# Redesigning a minibinder for a Panagrolaimus transthyretin-like protein

The target is a transthyretin-like family protein from Panagrolaimus.

Target sequence: MFGFSTAGLLSRTQSTAIRGSVICGGKRFGTVRLELWDKDRTDPDDLMMKPVKISYGDTFTLEGKENELTTIDPELRIIHNCGYENERCLKKSIVLISDEYVTDGPIPKKLFRAGTIDLRKMKSTDTKECN

Starting binder sequence: MKKFSSIEEFEDLLRENDLDGLWLRLFRKGIISDKGVRLRLSDGAVVEAPDSGEEFEEAAEELAEYILENAKDADFKEAMSEEQLERFREALA

Structure prediction before any mutation:
Amino acid sequence: MFGFSTAGLLSRTQSTAIRGSVICGGKRFGTVRLELWDKDRTDPDDLMMKPVKISYGDTFTLEGKENELTTIDPELRIIHNCGYENERCLKKSIVLISDEYVTDGPIPKKLFRAGTIDLRKMKSTDTKECN
Amino acid sequence: MKKFSSIEEFEDLLRENDLDGLWLRLFRKGIISDKGVRLRLSDGAVVEAPDSGEEFEEAAEELAEYILENAKDADFKEAMSEEQLERFREALA
Repeated sequence: MFGFSTAGLLSRTQSTAIRGSVICGGKRFGTVRLELWDKDRTDPDDLMMKPVKISYGDTFTLEGKENELTTIDPELRIIHNCGYENERCLKKSIVLISDEYVTDGPIPKKLFRAGTIDLRKMKSTDTKECN
Repeated sequence: MKKFSSIEEFEDLLRENDLDGLWLRLFRKGIISDKGVRLRLSDGAVVEAPDSGEEFEEAAEELAEYILENAKDADFKEAMSEEQLERFREALA
């Protein structure tokens, strides 16, 4: 079975970092949860850091790490209700972090600068977090 | 020594010279933040400044010197290579 995980034998620590801010255009107040994930095609996705909550307009800087044999596929997941305030379930929007911002080692050496992320302009999908 | 009138100018110099690791380390240590600079020097003195203006300019000079004096500290050594440290030194000149 080639390509199936050998991470436990020869895994290496990899890291990434992302900076930006999140808004919901037209709203002044609200919070979002930020999660940094390694998307894995053959194993469950892995959380790379403890999730954080921020208010709209706050600047964030996140860094995370993961032990993985192959290059990680990091993405920022933003859990929010922007534009869906009357729905029971929270939404997820995703920012992809290209692999040029992946560091081979536990300390990231490149920072992905996402700028201002307007949730109104992003695609959103349902999560299982519902009232 | 190069002068910085704002935290963004300092960040820009680091980004332009492939020194994001140093920026991230300063942020993680709480030395730099979106509110400015807070740094305890080796003699116990505290350098504290907002994110821009003359106070920041003076604090950034102290911060740059602190980084150079402490480059062999494990926290900074892991954040940048010897080549990156030299690039930092050259960018400040």

Every structure and every shift in binding described here is a computational prediction, unconfirmed by measurement.

## The binder's second helix and the loop beyond it

Q: Binder Asp34, in a loop, forms a salt bridge with target Arg19 and rests against Thr59. Does Asp34Trp weaken the interaction?

A: Yes, predicted binding falls sharply, and the starting design remains the parent, the design we build on. The variant has no reliable bound arrangement, perhaps because tryptophan is too bulky for this spot.

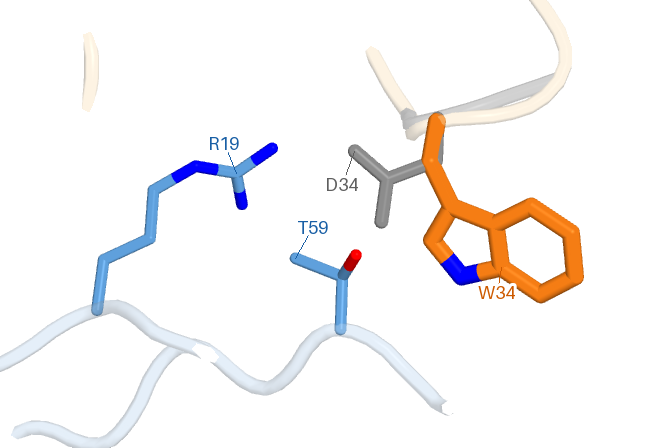
Asp34Trp overlaid on the parent's pose near target Arg19 and Thr59, with the old side chain gray, the new one orange and target residues blue. In every panel, a dashed line is a polar contact in that particular model; only those that persist from model to model count as bonds in the text.

Q: Binder Leu24, on helix 2, nestles against target Ala17, Pro108 and Leu111. What happens to binding in the Leu24Lys variant?

A: It likely drops steeply. No convincing complex emerges, probably because this nonpolar patch is a poor home for a charged side chain.

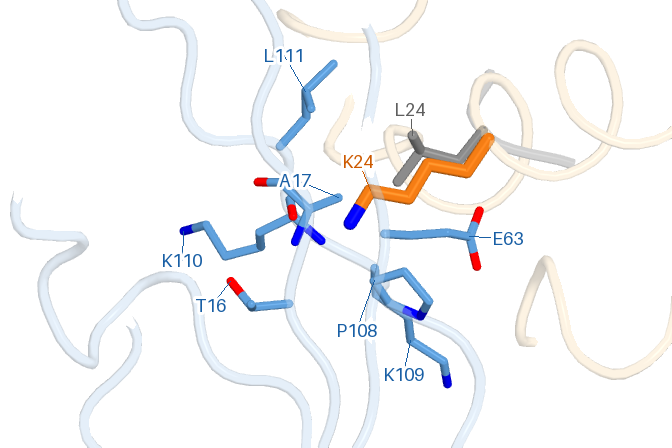
Leu24Lys overlaid on the parent's pose, near target Ala17, Pro108 and Leu111.

Q: Further along helix 2, Phe27 lies against target Thr61. What is the expected effect of Phe27His?

A: It is expected to enhance binding, and the variant becomes the parent. His27 keeps the Thr61 contact, while binder Arg25 now meets target Ile107. A smaller, more polar ring may better suit the threonine.

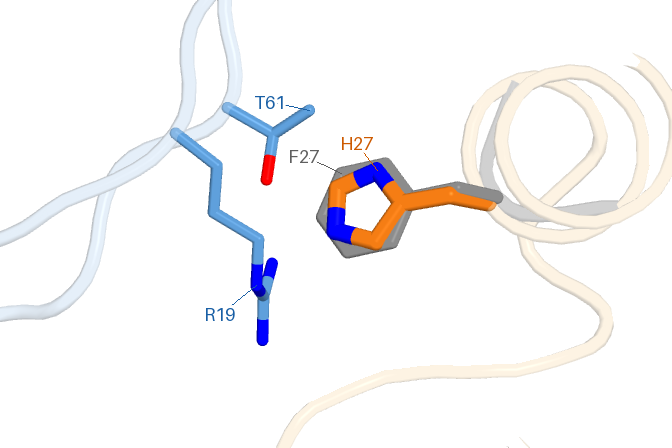
Phe27His beside target Arg19 and Thr61.

Q: Binder Leu24 now touches target Glu63 as well as Ala17, Pro108 and Leu111. If Leu24Ala were the only change, would binding remain the same?

A: No, it is predicted to decrease greatly, and the binder can no longer be placed with confidence. Alanine is presumably too short to cover the patch.

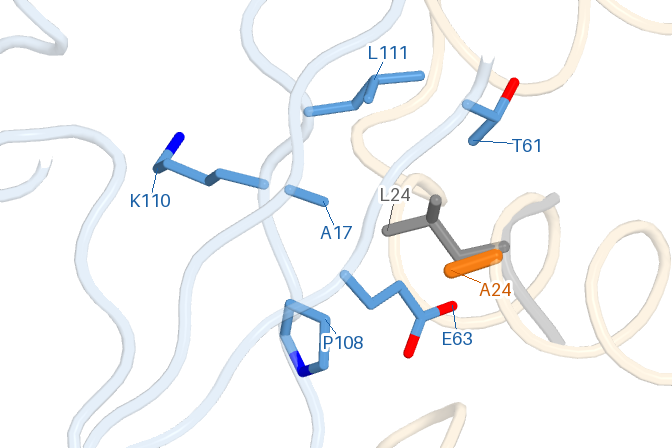
Leu24Ala overlaid on the parent's pose, near target Ala17, Glu63, Pro108 and Leu111.

Q: Trp23, on binder helix 2, only grazes target Arg19 and Leu111. Does Trp23Tyr gain or lose affinity?

A: Neither: modelled affinity is about the same, so the parent stays. Tyr23 hydrogen-bonds to Arg19 and sits against Leu111, but binder Arg25 leaves target Ile107, and binder Asp34 loses its bridge to Arg19. The gains and losses may cancel.

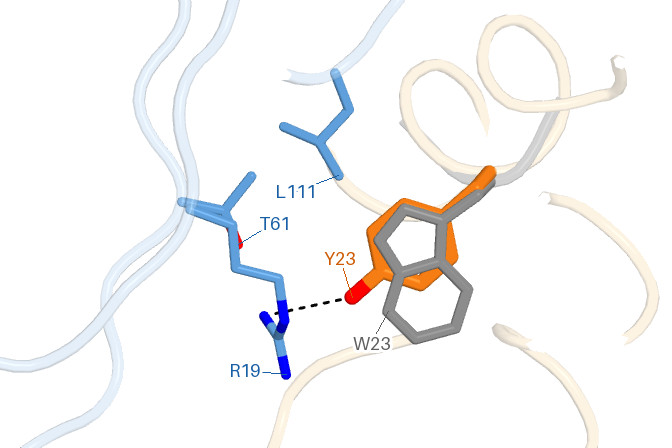
Trp23Tyr with target Arg19, Thr61 and Leu111.

Q: Does Trp23Phe, replacing that same loose contact with target Arg19 and Leu111, weaken the interaction?

A: No, the predicted interaction tightens, and this is the new parent. Phe23 settles against both residues, and binder Glu11 gains packing against Arg19, though binder Arg25 loses target Ile107. The compact ring seems to fit better than tryptophan, without tyrosine's hydroxyl to accommodate.

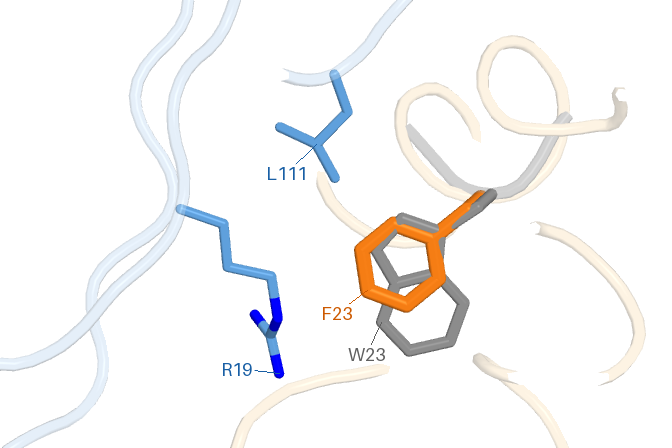
Trp23Phe with target Arg19 and Leu111.

## The target's arginines and the patch around Leu111

Q: Binder Glu11, on helix 1, lies against target Arg19 and forms salt bridges with it and Arg113. What happens to binding with Glu11Ala?

A: It likely stays put. Ala11 just brushes Arg113, but binder Glu8 picks up a bridge to Arg19, and binder Asp34 touches target Phe60 and hydrogen-bonds to the Thr61 backbone. These contacts may compensate.

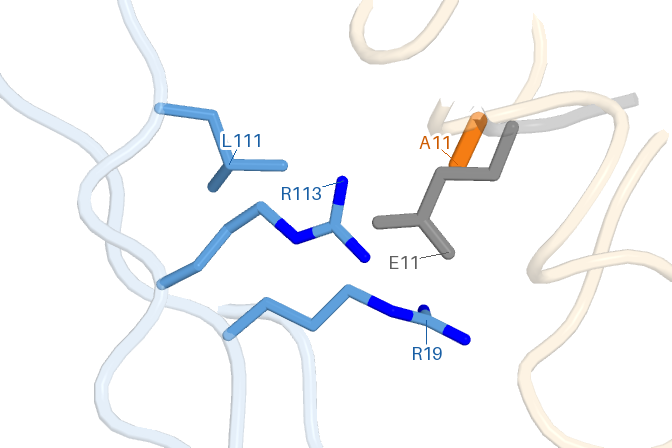
Glu11Ala with target Arg19, Leu111 and Arg113.

Q: Binder Arg15, also on helix 1, presses against target Arg113, bringing two positive charges together. What should we expect from Arg15Ser?

A: Essentially no effect on predicted binding. Ser15 hydrogen-bonds to Arg113, but lost packing may offset both that bond and the relief from repulsion.

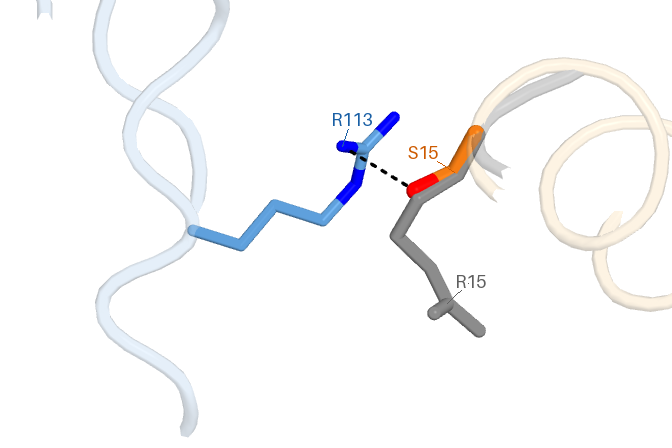
Arg15Ser beside target Arg113.

Q: Binder Leu24 covers target Ala17, Pro108 and Leu111. With Leu24Val as the only change, would binding remain the same?

A: No, it is computed to decrease. Val24 reaches target Ala17, Glu63 and Leu111 but misses Pro108, and binder Asp20 loses its hydrogen bond to the Leu111 backbone. New contacts from binder Arg25 to target Glu63 and Ile107, and from binder His27 to target Arg19, don't make up the difference. Leucine's extra reach appears to matter.

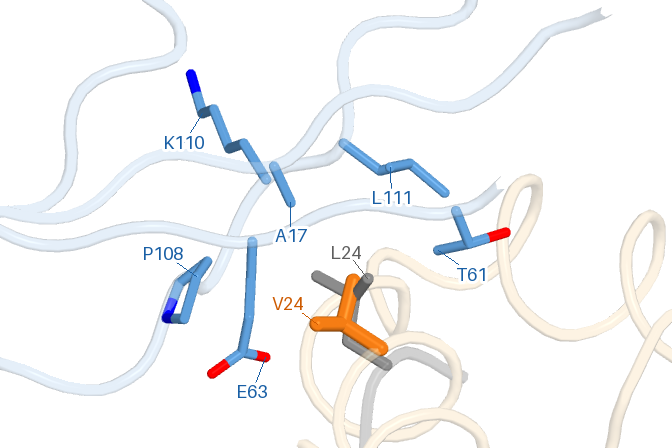
Leu24Val with target Ala17, Glu63, Pro108 and Leu111.

Q: Binder Arg15 leans on target Arg113, while Ala79, on binder helix 4, skims target Lys109. Does Arg15Asn/Ala79Met gain or lose affinity?

A: It loses predicted affinity. Asn15 still meets Arg113, and Met79 makes only glancing contact with target Ile107 and Lys109. The contacts don't explain the loss, and neither change can be singled out.

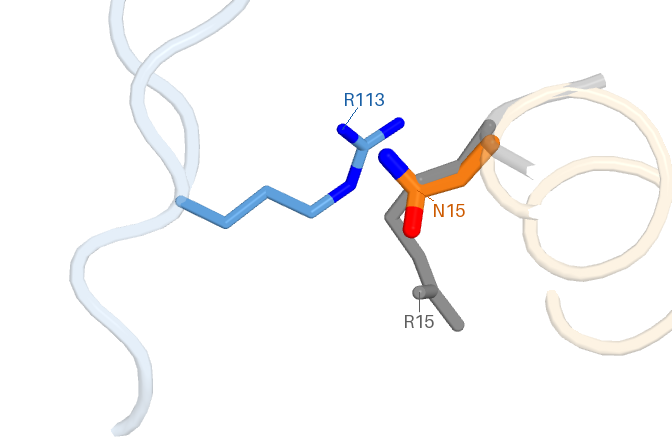
Arg15Asn beside target Arg113.

Q: Binder His27 rests on target Thr61. Does His27Glu weaken the interaction?

A: Yes, the modelled interaction weakens, even though Glu27 keeps that contact, hydrogen-bonds to Thr61 and forms a salt bridge with target Arg19. Binder Glu11 loses its packing against Arg19. Stripping water from the new carboxylate may cost more than its bonds repay.

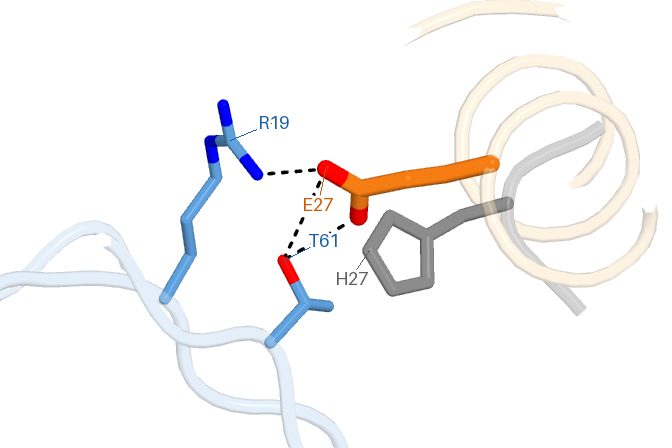
His27Glu with target Arg19 and Thr61.

Q: Asp20, on binder helix 2, touches target Lys110 and Leu111, hydrogen-bonds to the Leu111 backbone and pairs with Arg113. What happens to binding with Asp20Gln?

A: It likely falls a long way, and no trustworthy bound structure remains. Glutamine is neutral and longer, so it probably sacrifices both the salt bridge and the geometry of the backbone bond.

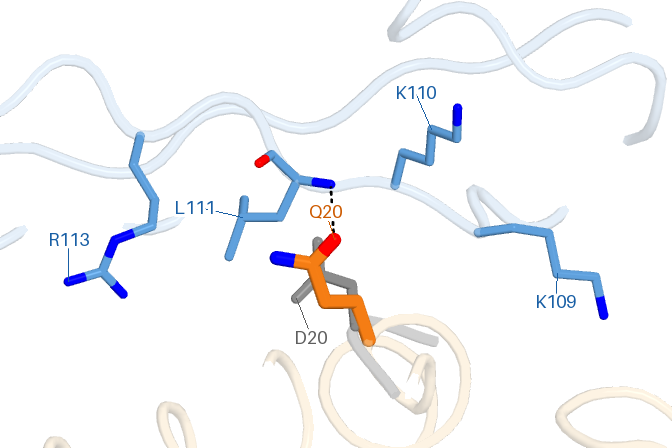
Asp20Gln with target Lys109, Lys110, Leu111 and Arg113.

## Charged side chains around the interface

Q: Binder Arg15 sits against target Arg113, and binder Asp34 bridges to target Arg19 and touches Thr59. What is the expected effect of Arg15Phe/Asp34Glu?

A: Binding is expected to stay about level. Phe15 lies against target Leu111 and Arg113, while Glu34 keeps only Thr59. Binder Glu11 and Asp20 lose their bridges to Arg113, and Glu11 its packing on Arg19. The ring's contacts and a new bridge from binder Asp18 to target Lys110 may balance those losses.

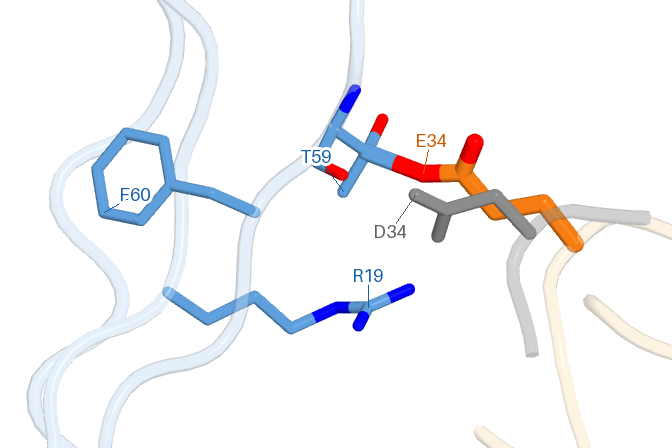
Asp34Glu with target Arg19, Thr59 and Phe60.

Q: Binder Arg28, on helix 2, forms a salt bridge with target Glu63, and binder Glu78, on helix 4, grazes target Ile107 and Lys109. Would binding remain the same with Arg28Val/Glu78Ala?

A: Yes, roughly, in the prediction. Val28 hardly reaches Glu63, Ala78 settles on Ile107, and binder Glu11 loses its packing on target Arg19. Binder Arg25 takes over the Glu63 bridge and touches Ile107, which may cushion the change.

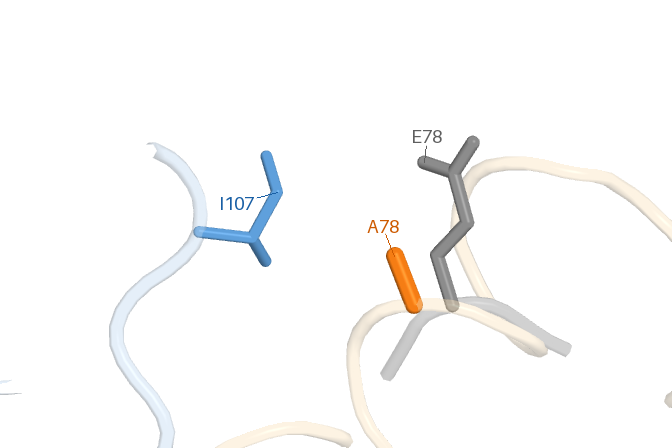
Glu78Ala beside target Ile107.

Q: Does Arg15Phe alone, replacing the binder's positive charge next to target Arg113, gain or lose affinity?

A: Neither: computed affinity hardly moves. Phe15 again meets target Leu111 and Arg113, with the same gain at binder Asp18 and the same losses at Glu11 and Asp20. That traces the rearrangement to Phe15 and suggests Asp34Glu is close to neutral.

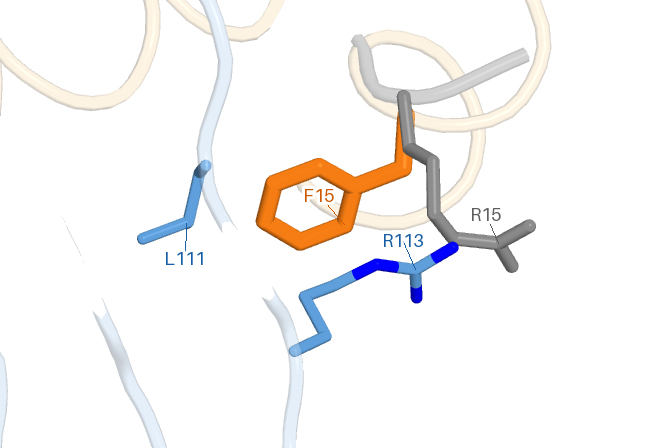
Arg15Phe with target Leu111 and Arg113.

## Around target Arg19 and Ile107

Q: Binder Phe23 fits against target Arg19 and Leu111. Does Phe23Val weaken the interaction?

A: Yes, the predicted loss is large. Val23 scarcely reaches either residue, and binder Glu11 loses its packing on Arg19 and its bridge to target Arg113. Valine is probably too small to span the space the ring fills.

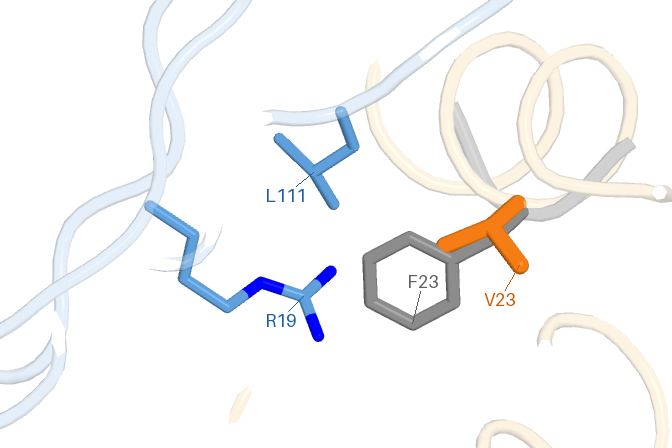
Phe23Val with target Arg19 and Leu111.

Q: In the parent, Arg25 on helix 2 only brushes target Ile107. What happens to binding with Arg25Phe?

A: It likely goes up, and the variant becomes the parent. Phe25 has no consistent contact with the target, so the contacts don't explain the gain. An effect within the binder itself is possible.

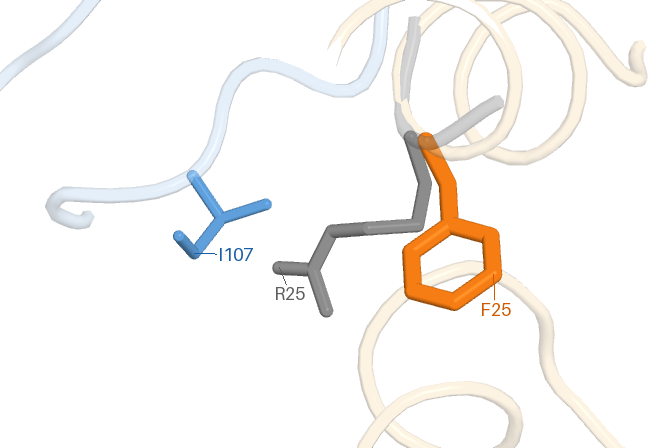
Arg25Phe with target Ile107.

Q: Binder Glu11 lies against target Arg19 and bridges to it and Arg113, while binder Asp34 now touches only target Thr59. What is the expected effect of Glu11Asp/Asp34Asn?

A: It is expected to enhance binding, and both changes are kept. Asp11 holds both salt bridges and shifts its packing to Arg113. Asn34 stays against Thr59 and adds a hydrogen bond to its backbone. Either change, or both, could be responsible.

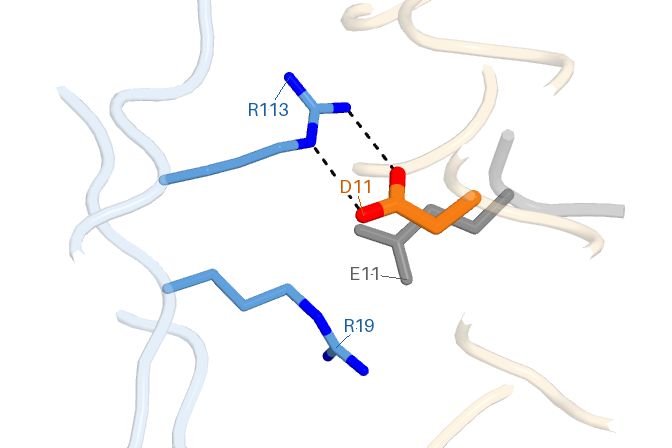
Glu11Asp with target Arg19 and Arg113.

## The whole interface

The best design carries Glu11Asp/Trp23Phe/Arg25Phe/Phe27His/Asp34Asn. It is predicted to bind far better than the start, with a confidently modelled interface.

Final binder sequence: MKKFSSIEEFDDLLRENDLDGLFLFLHRKGIISNKGVRLRLSDGAVVEAPDSGEEFEEAAEELAEYILENAKDADFKEAMSEEQLERFREALA

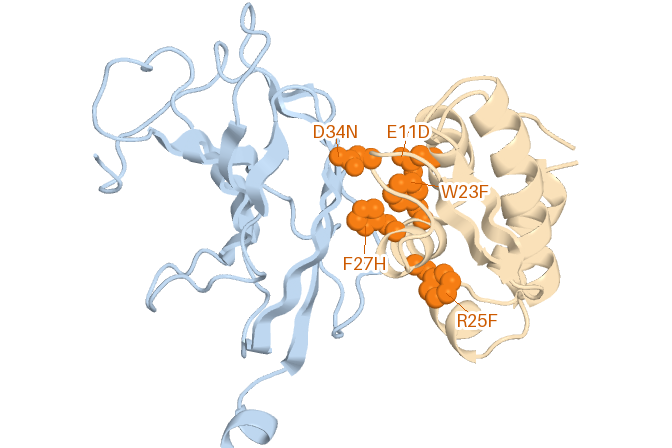
The final complex, with the target pale blue, the binder pale orange and side chains that differ from the start as orange spheres.

The predictions favor an interface carried by binder helix 2. They call for aspartate at position 20, engaging target Arg113 and the Leu111 backbone, and phenylalanine at 23, against target Arg19 and Leu111. Leucine suits position 24, covering target Ala17, Pro108 and Leu111, and histidine does best at 27, beside target Thr61.

Around that core, they favor binder Asp11, facing the two target arginines, together with Asn34 at the target's Thr59 backbone. Binder Phe25 also helps, for unclear reasons. Binder position 15 tolerates serine or phenylalanine, and Arg28Val/Glu78Ala makes little difference.

The binder changes to avoid, by these predictions, are a shorter or charged side chain at 24, valine at 23, glutamine at 20, glutamate at 27, tryptophan at 34 and the Arg15Asn/Ala79Met pair. This target appears to reward a close fit at the core more than extra salt bridges.